# Nanobody mutations at the surface of a *Streptomyces* carrier domain

A binder at this site had to cover exposed hydrophobic side chains while accommodating the charged groups around them, which are costly to remove from water. The target, a carrier domain-containing protein from *Streptomyces alanosinicus*, presented this mixture on a helix and a neighbouring stretch of strand and loop.

Target sequence: MSENVIDGRISEVLKQIAELPESFEITADQDLKTDLNIDSLKLIDVVVQVEAVLDVELGDEFSRDLVTVGDLQRHVSERVGG

Starting nanobody sequence: QVQLVESGGGLVQAGGSLRLSCAASGSIFSIEVMGWYRQAPGKQRELVAVIMSDGGTYYADSVEGRSTISSDNAKNTVYLQLSSLKPEDTAVYYCNALVYLVSDPDYMYLYWGQGTQVTVSS

A model of the two together, with the target as the first chain:
């Protein structure tokens, strides 16, 4: 997946959980916490829903690299390709 | 690292109650969120209830009014009391926790337990 183009399924999960309008544009550089208001509870829900929608296991550790939407997509891409 | 150990699952008649427990152990700096998800056969894992470090709680609509989550912060343990159980509550219940580790306190890590089976017979 391209770093600047976010998978539509990931975008829909993010908008649904963050309670954002369908017209809201999700971009790779957006910060999950500060730009999308995804707090700790919402982050767990994002992980669960992305795993389900993409049929992927994201692992138990979300290391220091998971800050932006692009980071989330990169993390997902590594598991789908594997 | 961190381990989550669930207990309290089992077989119960419809209308009955169960109390699930989950204890977190390991090199934990702090716990931000701890709680319960469940997965029924052929379904996706879904939120049941969580408790946050400030004491705030969230419940899924399907269990609201029939469940209570609480914590014993001294033991890093959460409890889920389920009452008025229905056959549709049959699932594997997974404890989870979002934590900061002593070894890496700048980032959160998500841990899951192995799950405990709850079976509600009609």
């Amino acid at each position: 997946m391209s770093e600047n183009v976010i998978d539509g399924r990931i975008s829909e999960v993010l908008k649904q959980i963050a309670e954002l309008p369908e017209s809201f544009e999700i971009t790779a550089d957006q910060d999950l916490k500060t730009d999308l208001n995804i707090d700790s509870l919402k982050l767990i829900d994002v992980v669960v829903q992305v795993e389900a929608v993409l049929d992927v296991e994201l692992g138990d550790e979300f290391s220091r690299d998971l800050v932006t939407v692009g980071d989330l997509q990169r993390h997902v891409s590594e598991r789908v390709g594997g | 690292q961190v381990q989550l150990v669930e207990s309290g699952g089992g077989l119960v008649q419809a209308g009955g109650s169960l109390r699930l427990s989950c204890a977190a152990s390991g090199s934990i700096f702090s716990i931000e969120v701890m709680g319960w998800y469940r997965q029924a056969p052929g379904k996706q894992r879904e939120l049941v209830a969580v408790i946050m470090s400030d004491g705030g709680t969230y419940y899924a609509d399907s269990v609201e009014g029939r469940s209570t989550i609480s914590s014993d912060n001294a033991k890093n343990t959460v409890y889920l009391q389920l009452s008025s159980l229905k056959p549709e509550d049959t699932a594997v219940y997974y404890c989870n926790a979002l934590v900061y580790l002593v070894s890496d306190p700048d980032y959160m890590y998500l841990y899951w337990g192995q799950g405990t089976q709850v079976t509600v017979s009609s």

All structures and outcomes came from comparing computer predictions of the interface, and none was measured. Residues are numbered sequentially along each chain, without an antibody numbering scheme. Each variant was compared with the parent sequence, meaning the best design at that point.

## Tyr109 to Lys

Tyr109, in the binder's CDR3 loop, lay against target Glu61 and Ser63. Mutation to Lys left the predicted stability of the complex about the same and was not kept. The lysine formed a salt bridge with Glu61 but did not reach Ser63, so the new charge pair may have only compensated for lost aromatic packing.

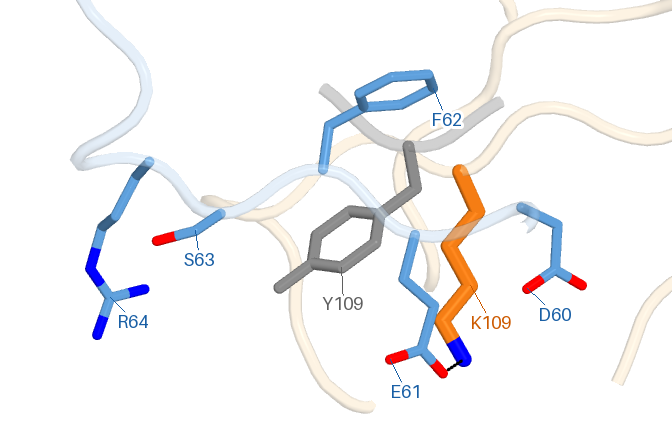
Tyr109 to Lys, with the old side chain in gray, the new one in orange and target residues Asp60 through Arg64 in blue. Dashes in these pictures mark polar contacts in a single prediction; the text goes by what most predictions agree on, which may be fewer bonds.

## Met52 to Asn

Binder Met52, in CDR2, had no consistent contact with the target. Asn at this position was predicted to stabilize the complex, and the variant became the parent sequence. Asn52 rested against target Leu41, and the nanobody shifted, bringing its Tyr37 and Leu47 against target Asp45 and its Tyr100 against target Arg64 while other contacts lapsed. The benefit may have come from this repositioning as much as from the amide itself.

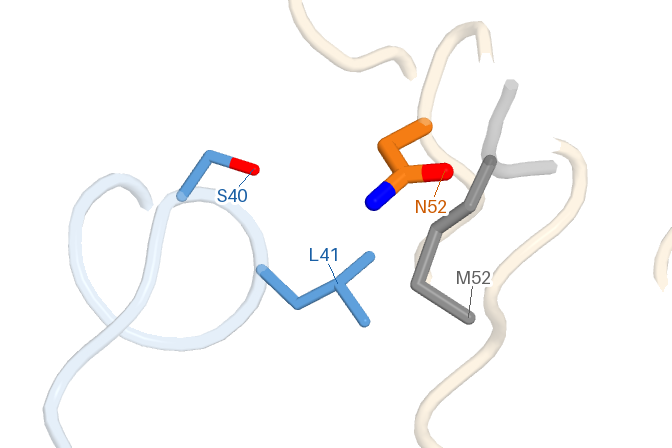
Met52 to Asn, beside target Ser40 and Leu41.

## Leu110 to Asn

In CDR3, binder Leu110 touched target Ile44 and Gly59 and shared a backbone hydrogen bond with the latter. Replacing it with Asn was predicted to destabilize the complex, so Leu stayed. Asn110 made a backbone hydrogen bond with target Asp60 but gave up the packing, probably because a polar amide is a poor partner for the hydrocarbon of Ile44.

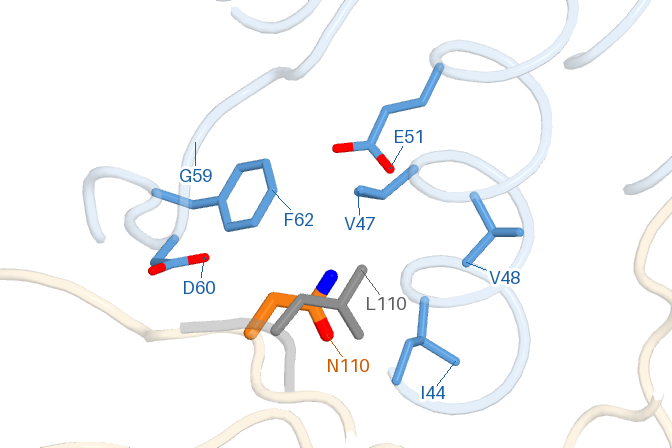
Leu110 to Asn, with target residues including Ile44, Gly59, Asp60 and Phe62.

## Val50 to Ile

Val50 of the binder's CDR2 sat against target Leu41. Lengthening it to Ile had no appreciable effect on predicted stability, and Val was retained. Ile50 also reached target Ile44, but binder Tyr58 lost contact with Leu41, suggesting that packing had merely been redistributed.

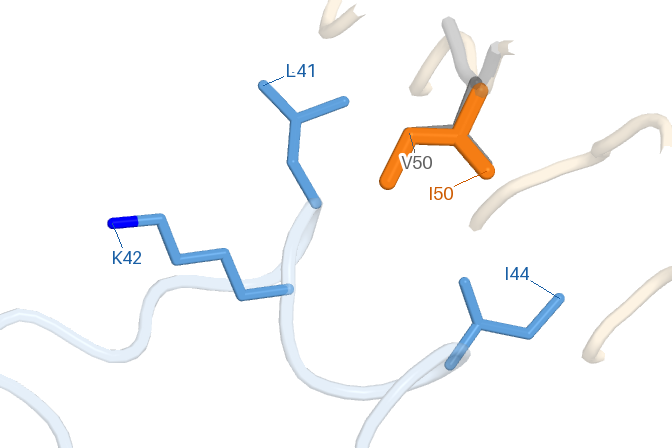
Val50 to Ile, near target Leu41, Lys42 and Ile44.

## Leu98 to Phe

Binder Leu98, in CDR3, contacted target Ile44. With Phe in its place, the complex was predicted to be about as stable as before, and the parent sequence stood. The ring spread across target Leu43, Ile44, Val47 and Phe62. This hydrophobic patch evidently had room for it, although the contacts did not explain why wider coverage brought no gain.

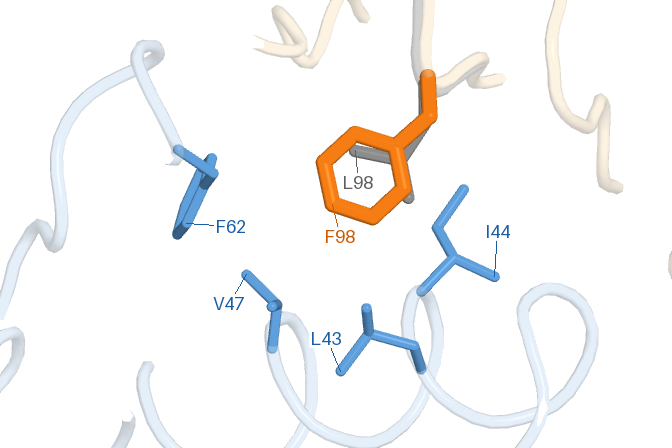
Leu98 to Phe, with target Leu43, Ile44, Val47 and Phe62.

## Tyr58 to Phe

The binder's CDR2 residue Tyr58 leaned on target Leu41. Mutation to Phe, which removes the hydroxyl, was predicted to be neutral and was not adopted. Phe58 kept the Leu41 contact, implying that the hydroxyl had contributed little.

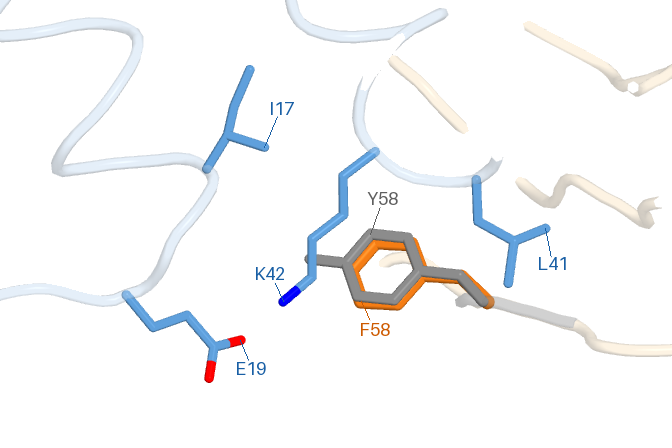
Tyr58 to Phe, with target Ile17, Glu19, Leu41 and Lys42.

## Thr57 to Val

Binder Thr57, also in CDR2, only grazed target Leu41. The similarly shaped but nonpolar Val was predicted neither to stabilize nor to destabilize the complex, and Thr remained. Val57 was just as peripheral, probably too far out for its polarity to matter.

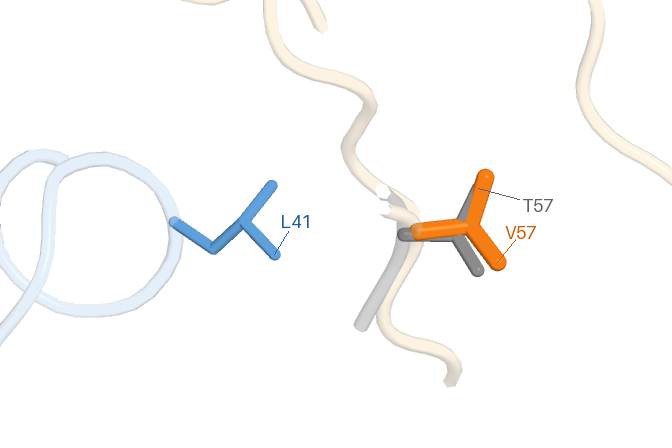
Thr57 to Val, with target Leu41.

## Tyr58 to Arg

Binder Tyr58, still resting on target Leu41, was next changed to Arg. This mutation was predicted to stabilize the complex and was carried forward. Arg58 preserved the Leu41 contact, extended to target Lys42 and formed a salt bridge with target Asp45. Binder Asn52 also gained a hydrogen bond to target Ser40, while binder Leu47 parted from Asp45. Arginine probably suited the position because its aliphatic stem could replace the ring while its charged tip supplied a pairing unavailable to Tyr or Phe.

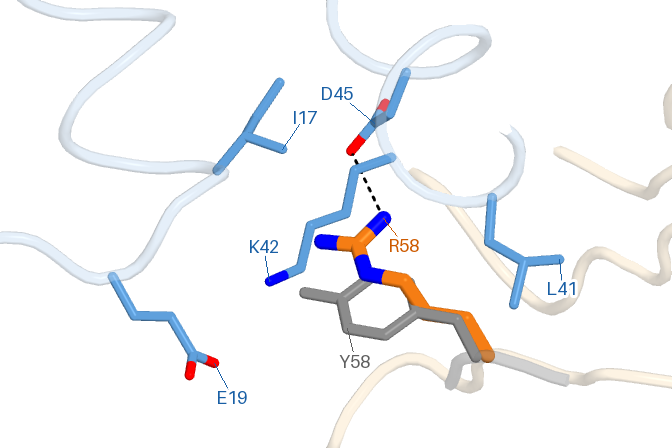
Tyr58 to Arg, with target residues including Leu41, Lys42 and Asp45.

## Met108 to Arg

Met108, in the binder's CDR3, lay against target Phe62. The predictions showed Arg stabilizing the complex, and it entered the parent sequence. Arg108 made a backbone hydrogen bond with Phe62 in place of that packing. Elsewhere, binder Tyr37 gained contact with target Ile44 and a hydrogen bond to the backbone of target Asp45, and binder Tyr109 hydrogen-bonded to target Glu61. Better backbone alignment or attraction to the acidic target may have helped, though Arg108 formed no salt bridge.

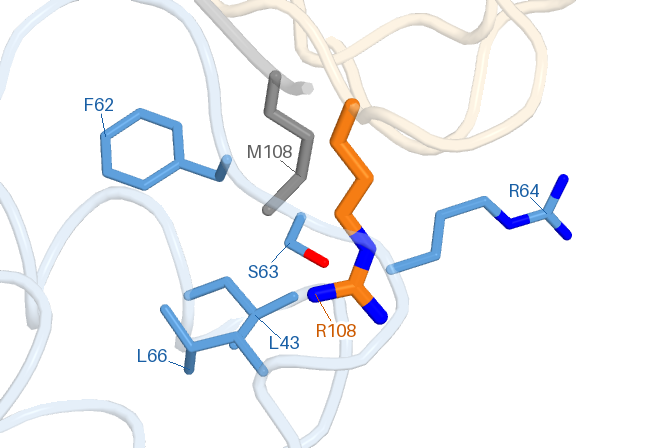
Met108 to Arg, with target residues including Leu43, Phe62 and Arg64.

## Tyr109 to Asp

Binder Tyr109 now both touched and hydrogen-bonded to target Glu61. Mutation to Asp was predicted to destabilize the complex severely and was discarded. Asp109 sat against target Asp60 and Glu61, its negative charge close to that of Glu61. Binder Asp106 lost its backbone hydrogen bond with target Arg64, and binder Tyr107 came away from target Glu61 and Phe62. Since Lys had been tolerated here in an earlier parent sequence, charge repulsion was a likelier cause than loss of the ring.

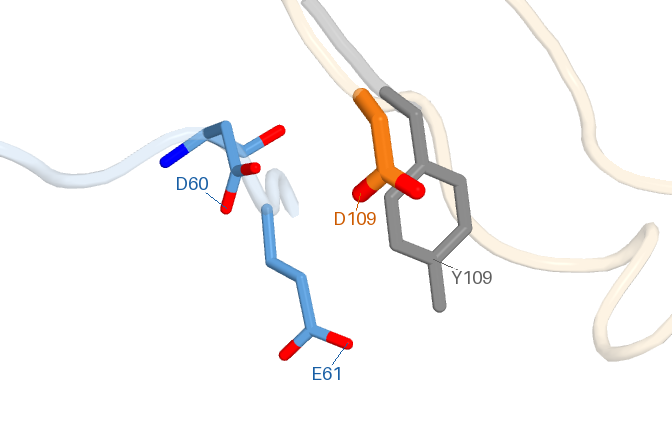
Tyr109 to Asp, beside target Asp60 and Glu61.

## Pro105 to Arg

The backbone of binder Pro105, in CDR3, hydrogen-bonded to target Arg64. Predicted stability was essentially unchanged with Arg, so Pro was kept. Arg105 made only glancing contact with Arg64, which suggested that neither the original bond nor proline's rigidity was essential.

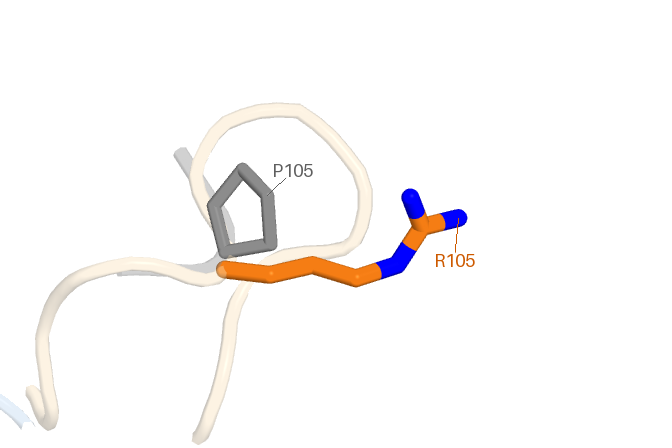
Pro105 to Arg, with no target residue near enough to be drawn.

## Gly56 to Leu

Gly56 of the binder's CDR2 lay at the fringe of target Leu41. Introducing Leu made little difference to the computed stability, and the variant was set aside. Leu56 scarcely reached Leu41 either, so its hydrophobic side chain presumably found little to bury against.

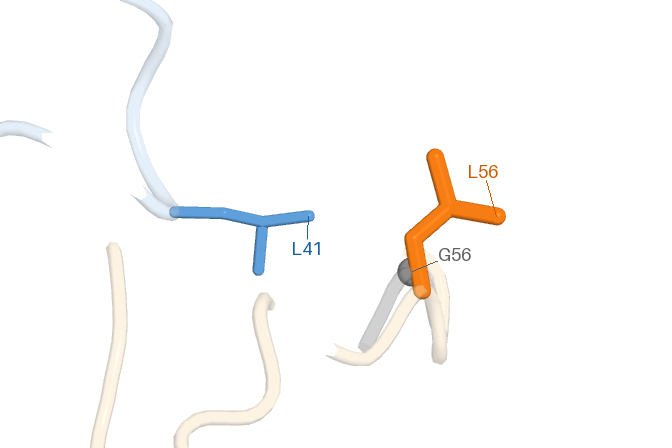
Gly56 to Leu, with target Leu41.

## Tyr109 to His

Binder Tyr109, with its packing and hydrogen bond to target Glu61, was exchanged for His. The complex was predicted to be similarly stable, and Tyr stayed. His109 remained against Glu61 without the hydrogen bond, consistent with a position that accepted varied side chains provided they were not negatively charged.

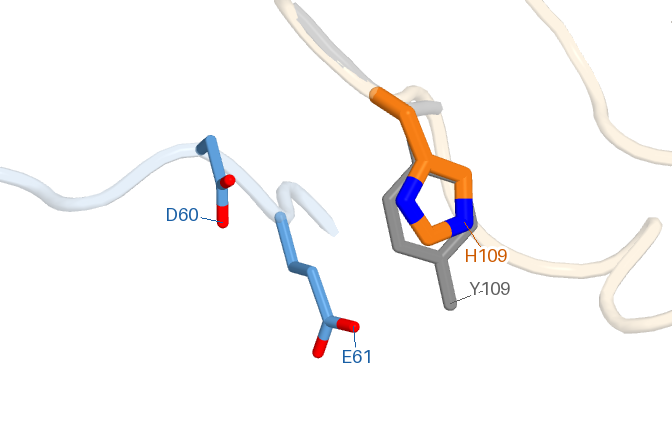
Tyr109 to His, beside target Asp60 and Glu61.

## Arg108 to Tyr

Binder Arg108 was paired through its backbone with target Phe62. A Tyr here was predicted to destabilize the complex and was not retained. Tyr108 kept the backbone bond and added packing with target Leu43, Phe62 and Arg64. However, binder Tyr37, in the framework, lost its packing against target Ile44 and Asp45 and its hydrogen bond to the Asp45 backbone. Those losses, or removal of a positive charge that Met had also lacked, may have outweighed the local gains.

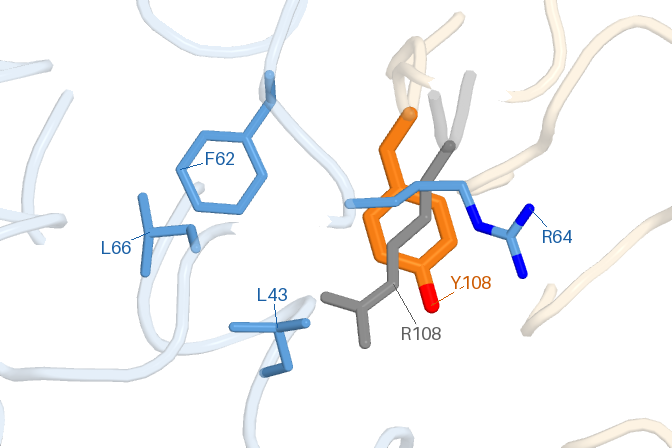
Arg108 to Tyr, with target Leu43, Phe62, Arg64 and Leu66.

## Leu98 to Thr

In this parent sequence, binder Leu98 covered target Leu43 and Ile44. Shortening it to Thr destabilized the modelled complex, so Leu was kept. Thr98 reached only Ile44, and binder Asn52 lost its hydrogen bond to target Ser40. Given the earlier tolerance of Phe, the position appeared to need a hydrophobic side chain of about leucine's size or larger.

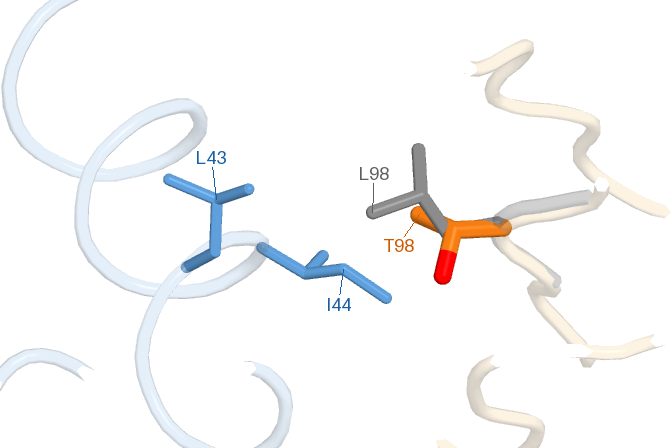
Leu98 to Thr, beside target Leu43 and Ile44.

## Tyr107 to Val

Tyr107, in the binder's CDR3, stretched along target Glu61, Phe62 and Ser63. No clear change in stability was predicted for Val, and the mutation was not adopted. Val107 touched only Glu61, but binder Arg108 gained packing against Phe62, and binder Asp104 no longer sat near the like charge of Glu61. These changes may have offset the loss of the ring.

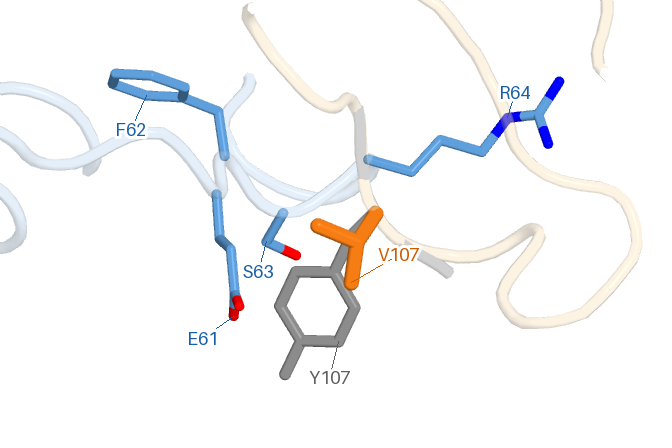
Tyr107 to Val, with target Glu61 through Arg64.

## The final design: Met52 to Asn, Tyr58 to Arg and Met108 to Arg

The best design overall had this sequence: QVQLVESGGGLVQAGGSLRLSCAASGSIFSIEVMGWYRQAPGKQRELVAVINSDGGTRYADSVEGRSTISSDNAKNTVYLQLSSLKPEDTAVYYCNALVYLVSDPDYRYLYWGQGTQVTVSS

Together, its three mutations were predicted to stabilize the complex greatly relative to the starting nanobody, and the interface was modelled with confidence.

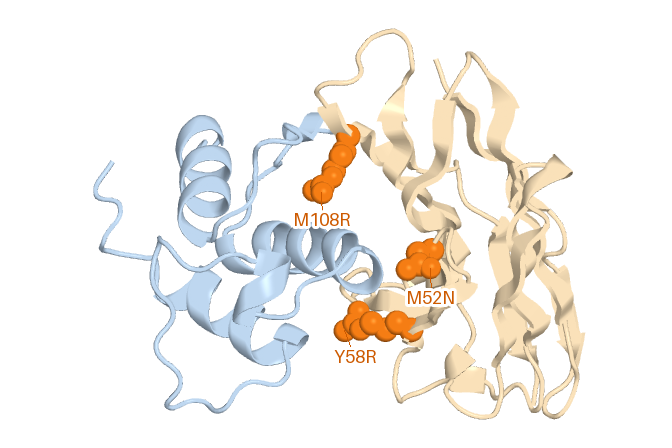
The whole final complex, with the target in pale blue, the binder in pale orange and the mutated side chains Asn52, Arg58 and Arg108 as orange spheres.

## What the predictions favored

On the target helix, the predictions favored hydrophobic cover with polar partners alongside. Binder Tyr37, Leu98, Leu110 and Trp112 gathered around target Ile44, and positions 98 and 110 preferred sizeable nonpolar side chains to the polar ones tried. Binder Val50, Asn52 and Arg58 surrounded target Leu41. A compact amide at 52 could also hydrogen-bond to target Ser40, while a long, positive side chain at 58 could reach target Asp45.

Along the target's strand and adjoining loops, the favored arrangement paired the backbones of binder Asp106, Arg108 and Leu110 with those of target Arg64, Phe62 and Asp60, respectively. Arg was preferred to Met or Tyr at binder position 108, whereas 109 accepted Tyr, His or Lys.

Extra packing alone did not reliably improve predicted stability, and mutations at the binder's peripheral positions 56, 57 and 105 offered no gain. The changes to avoid, according to the predictions, were small polar residues at binder positions 98 and 110, Tyr at 108 and, above all, a negative charge at 109 beside target Glu61.